Mutating a nanobody against an Ignavibacteriota sorting domain protein

The target is the secretion system C-terminal sorting domain-containing protein from Ignavibacteriota.

Target sequence: MEQNYPNPFNPTTKIRFSVPSQLRGSSLSSNVTLKVFDIYGNEIATLVDGELNSGEHSVVFDATGLPIGEYFYRLSSPTFSQTKSMGIIK

Starting nanobody, numbered sequentially along the chain: QVQLQESGGGLVQPGGSLRLSCAASGRLFEDPRMSWFRQAPGKEREFVATAASSGGRSFYADSVQGRFTVSRDNAKNTVYLQMNSLKPEDTAVYYCAIRQIDEDGEIYVYWGQGTQVTVSS

All structures and binding outcomes here are computed, not measured.

Step 1. With the binder's phenylalanine 59 changed to alanine in CDR2, predicted binding goes down. The mutation removes an aromatic ring, but neither version can be placed reliably on the target, so contacts cannot explain the drop. Phe59 stays.

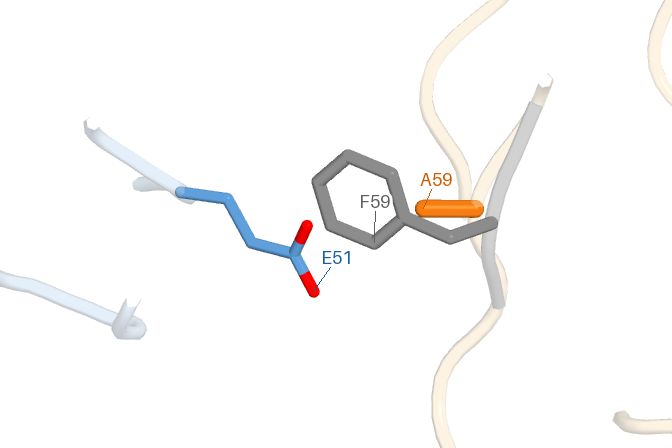
Phenylalanine 59 to alanine near target Glu51, with the old binder laid onto the new pose; close-ups show old side chains gray, new ones orange and target residues blue. In every panel, a dashed line is a polar contact in that particular model; the discussion ignores those that don't recur across predictions.

Step 2. Changing glycine 55 to serine in CDR2 and valine 109 to leucine in CDR3 seems to help predicted binding. A credible pose emerges, in which binder Ser55 makes a backbone hydrogen bond with target Asn7 and Leu109 rests against the target's hydrophobic Ile39. Either mutation could be responsible, and both carry forward.

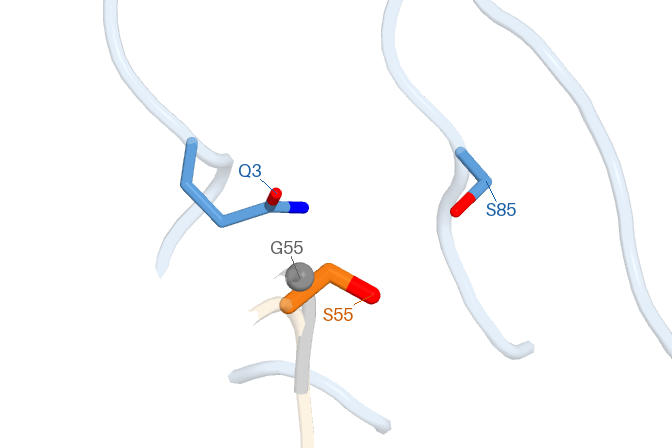
Glycine 55 to serine, with target Gln3 and Ser85.

Step 3. Glycine 56 to arginine in CDR2 is predicted to yield a looser binder. The glycine only grazes target Asn7, and with the long, charged arginine the pose becomes uncertain, leaving the cause unclear. The mutation is dropped.

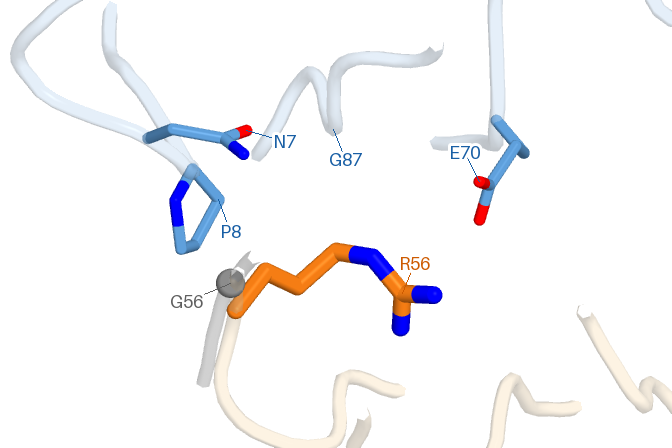
Glycine 56 to arginine, with target Asn7, Pro8, Glu70 and Gly87.

Step 4. Arginine 33 to asparagine in CDR1, paired with glycine 105 to histidine in CDR3, is computed to harm binding. Binder Arg33 forms a salt bridge with target Glu70, and Gly105 has backbone hydrogen bonds with target Arg74 and Thr83. The variant has no dependable pose. Lost charge or added bulk could be to blame, and neither mutation is kept.

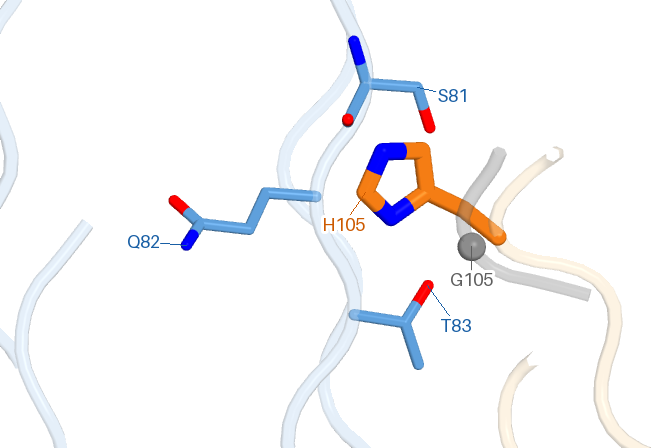
Glycine 105 to histidine, with target Ser81, Gln82 and Thr83.

Step 5. After arginine 57 to proline in CDR2, predicted binding is on par with the best design so far. Both residues lie against target Pro8, suggesting that this contact needs no charge, though binder Phe59 loses touch with target Ile68. Arg57 stays.

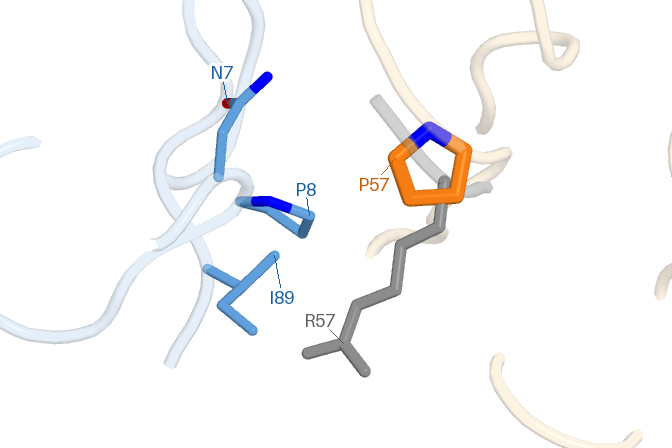
Arginine 57 to proline, with target Asn7, Pro8 and Ile89.

Step 6. With serine 55 changed to lysine, predicted binding falls. The serine's backbone hydrogen bond with target Asn7 gives way to an uncertain pose. A long, positive side chain may fit poorly here, and Ser55 remains.

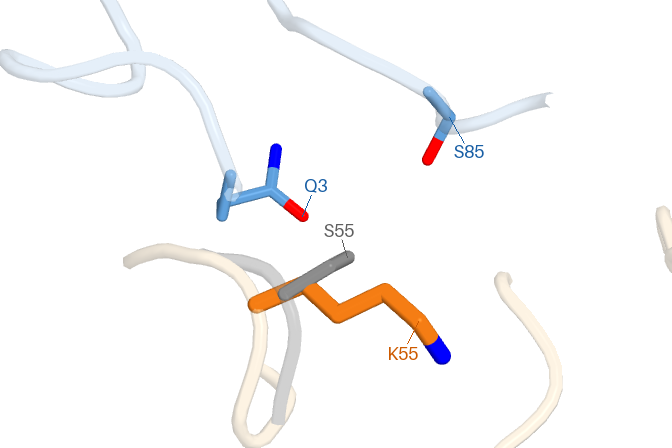
Serine 55 to lysine, with target Gln3 and Ser85.

Step 7. Threonine 50 to valine in CDR2, together with isoleucine 101 to proline in CDR3, appears to hurt predicted binding badly. Binder Thr50 sits against target Glu70, and Ile101 against target Phe72, Thr83 and Lys84. The variant cannot be placed reliably. Valine removes a hydroxyl and proline constrains the backbone, but their effects cannot be separated. Both are discarded.

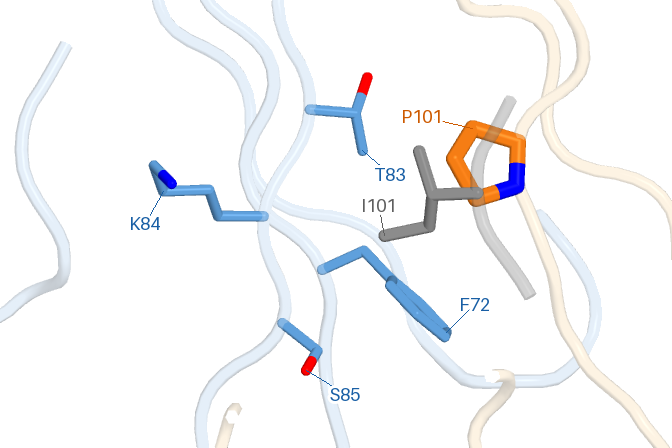
Isoleucine 101 to proline, with target Phe72, Thr83, Lys84 and Ser85.

Step 8. Serine 55 to threonine yields a binder predicted to be about equivalent to the best design so far. Threonine preserves the backbone hydrogen bond with target Asn7 and adds contact with target Gln3. Either small polar residue seems to fit, and serine is retained.

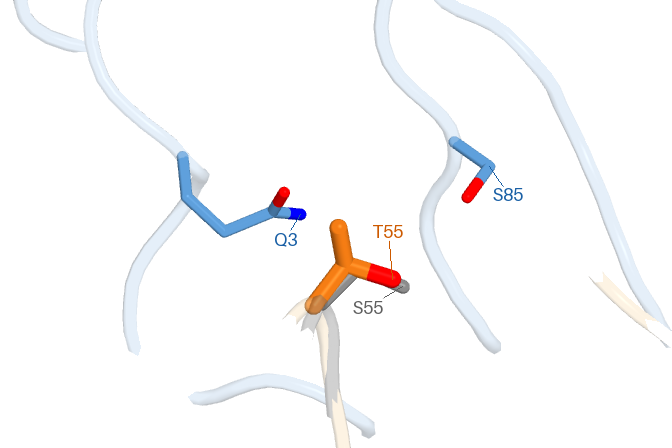
Serine 55 to threonine, with target Gln3 and Ser85.

Step 9. Serine 35 to lysine in CDR1 is very harmful to predicted binding. The serine just brushes target Glu70. Lysine might complement that acid, yet no trustworthy pose results, perhaps because space is tight. Ser35 stays.

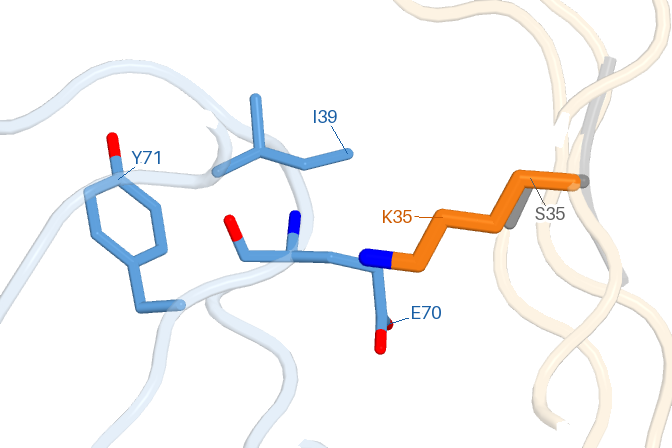
Serine 35 to lysine, laid onto the earlier design's pose, with target Ile39, Glu70 and Tyr71.

Step 10. After serine 35 to glycine, predicted binding is far worse than in the best design so far, and the pose is again uncertain. Crowding cannot explain this, nor does the faint contact with target Glu70. Since both larger and smaller residues fare badly, the serine may support the binder's local structure. It is kept.

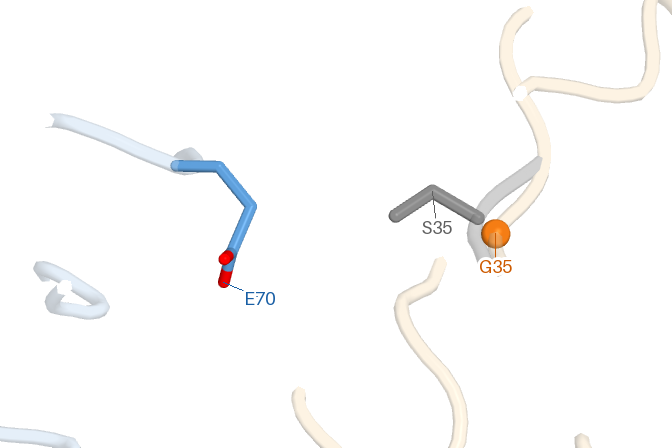
Serine 35 to glycine, laid onto the earlier design's pose, with target Glu70.

Step 11. With arginine 99 changed to threonine in CDR3, predicted binding rises sharply. The arginine contacts target Ile39 and Phe72 and forms a salt bridge with Glu70, while threonine retains only Phe72. Elsewhere, binder Ser35 gains a hydrogen bond to target Glu70, and binder Arg33 meets and hydrogen bonds to target Ser85. Binder Thr50 and Phe59 leave target Glu70, and Phe59 also leaves Ile68. The smaller residue probably lets the interface settle, outweighing the lost salt bridge. Thr99 carries forward.

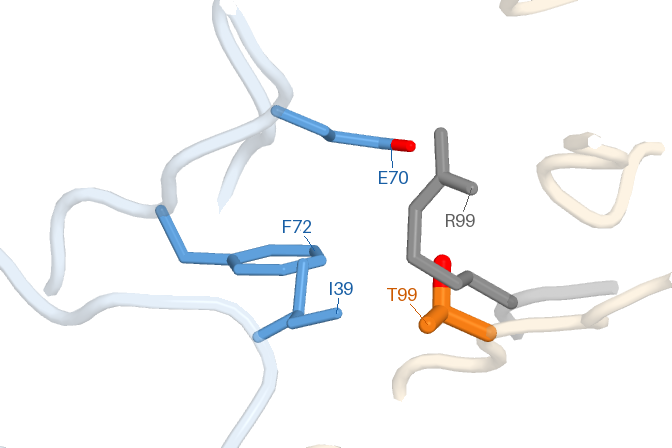
Arginine 99 to threonine, with target Ile39, Glu70 and Phe72.

Step 12. Arginine 33 to isoleucine seems not to matter for predicted binding. Isoleucine still lies against target Glu70 and Ser85, without the salt bridge or hydrogen bond. Hydrogen bonds from binder Ser35 to target Glu70 and binder Asp104 to target Ser81 also vanish. Bulk may count for more than charge at position 33. Arg33 stays.

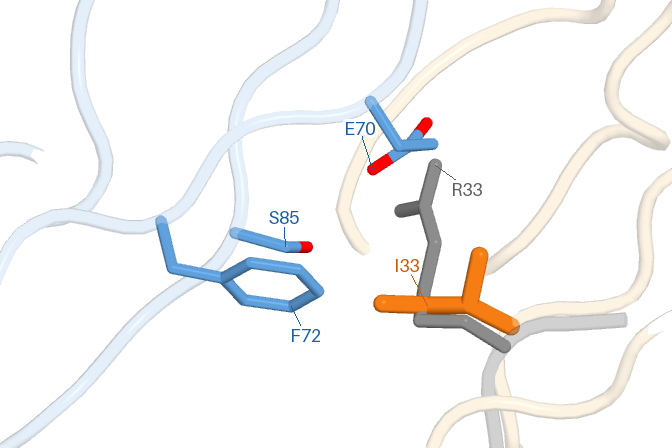
Arginine 33 to isoleucine, with target Glu70, Phe72 and Ser85.

Step 13. Phenylalanine 59 to isoleucine plus isoleucine 101 to threonine yields a looser binder in the prediction. Binder position 59 keeps target Pro8, Gly87 and Ile89 but loses Gly69, while position 101 keeps target Phe72 and Thr83 but loses Lys84. Binder Arg33 no longer nestles against target Glu70, and Ser35 loses its hydrogen bond there. Thinner packing at either mutated site could explain the decline, and neither mutation is kept.

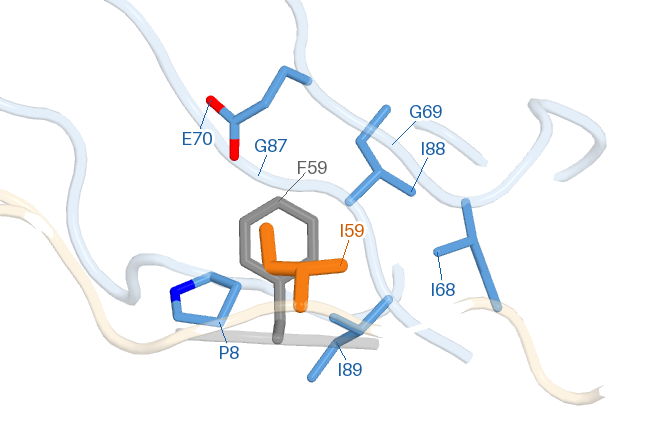
Phenylalanine 59 to isoleucine, with target Pro8, Ile68, Gly69, Glu70, Gly87, Ile88 and Ile89.

Step 14. Aspartate 104 to glutamate in CDR3 is inconsequential for predicted binding. The backbone hydrogen bond with target Ser81 persists, plausibly because it does not depend on side chain length. Binder Thr99 gains a hydrogen bond to target Glu70 without evident benefit. Asp104 remains.

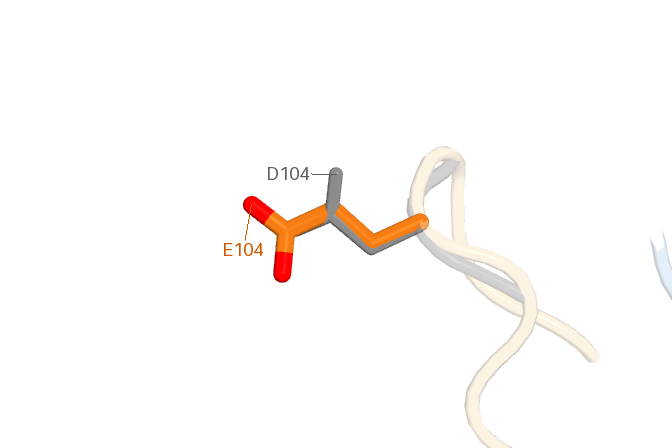
Aspartate 104 to glutamate, with no target residue close enough to be drawn.

Step 15. After glycine 56 to arginine, now in the Thr99 background, predicted binding is better than in the best design so far. Where glycine skims target Asn7, arginine rests against it and forms a salt bridge with target Glu70. Binder Arg33 gives up its own bridge to that acid and Ser35 its hydrogen bond, while Phe59 regains target Ile68. Only position 99 differs from step 3, so removing Arg99 may have freed Glu70 for a new partner. Arg56 carries forward.

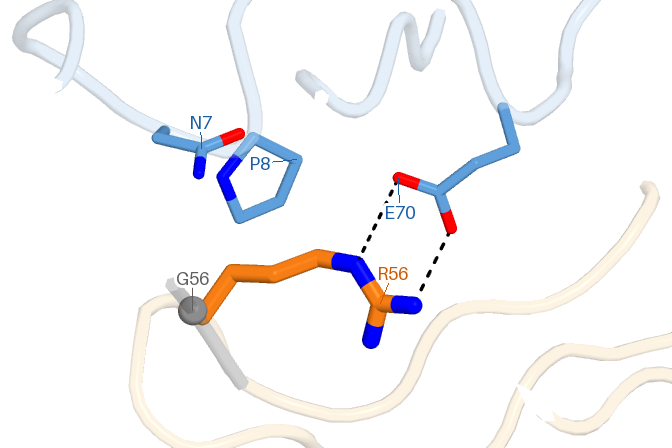
Glycine 56 to arginine, with target Asn7, Pro8 and Glu70.

Step 16. With arginine 33 changed to serine, predicted binding drops steeply. Serine hydrogen bonds to target Glu70 but loses arginine's packing against Glu70 and Ser85 and its hydrogen bond to Ser85. Binder Ser54 picks up a hydrogen bond to target Ser85, but binder Ser55 leaves target Gln3 and Asn7, and Arg56 leaves Asn7. Bulk at position 33 may help hold CDR2 in place. Arg33 stays.

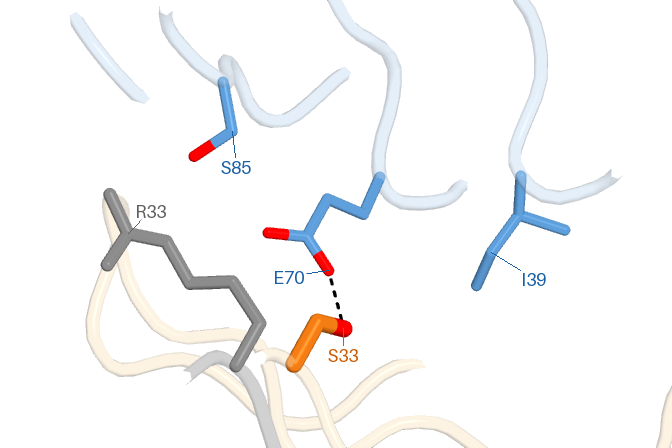
Arginine 33 to serine, with target Ile39, Glu70 and Ser85.

The best design overall comes from step 15 and carries Ser55, Arg56, Thr99 and Leu109. Its predicted binding is far better than the starting nanobody's, with moderate confidence in the modelled interface.

Final sequence: QVQLQESGGGLVQPGGSLRLSCAASGRLFEDPRMSWFRQAPGKEREFVATAASSSRRSFYADSVQGRFTVSRDNAKNTVYLQMNSLKPEDTAVYYCAITQIDEDGEIYLYWGQGTQVTVSS

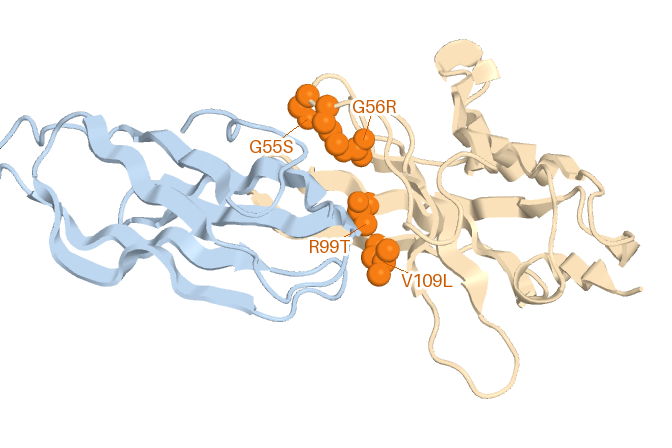
The final complex, with the target pale blue, the binder pale orange and side chains that differ from the start as orange spheres.

For this target, the predictions favor broad hydrophobic coverage. Binder Phe59 spans target Pro8, Ile68, Gly69, Gly87 and Ile89, and binder Ile101 and Ile107 cover target Phe72 and Thr83. Binder Leu109 and Trp111 meet target Ile39 and Tyr40. In the framework, binder Phe37 adds contact with target Ile39, Phe47 with Ile68 and Gly69, and Asp62 forms a salt bridge with Lys90, though these framework positions are untested.

Around target Glu70, the predictions favor arginine at binder position 56 provided that 99 is the smaller threonine, along with serine at 35 and a bulky residue such as arginine or isoleucine at 33. Serine or threonine suits position 55 beside target Asn7, while 57 and 104 tolerate the substitutions tried. The predictions argue against serine at 33, lysine or glycine at 35, lysine at 55 and alanine at 59. Replacing binder Thr50, Ile101 or Gly105 also warrants caution, although the evidence comes only from paired mutations.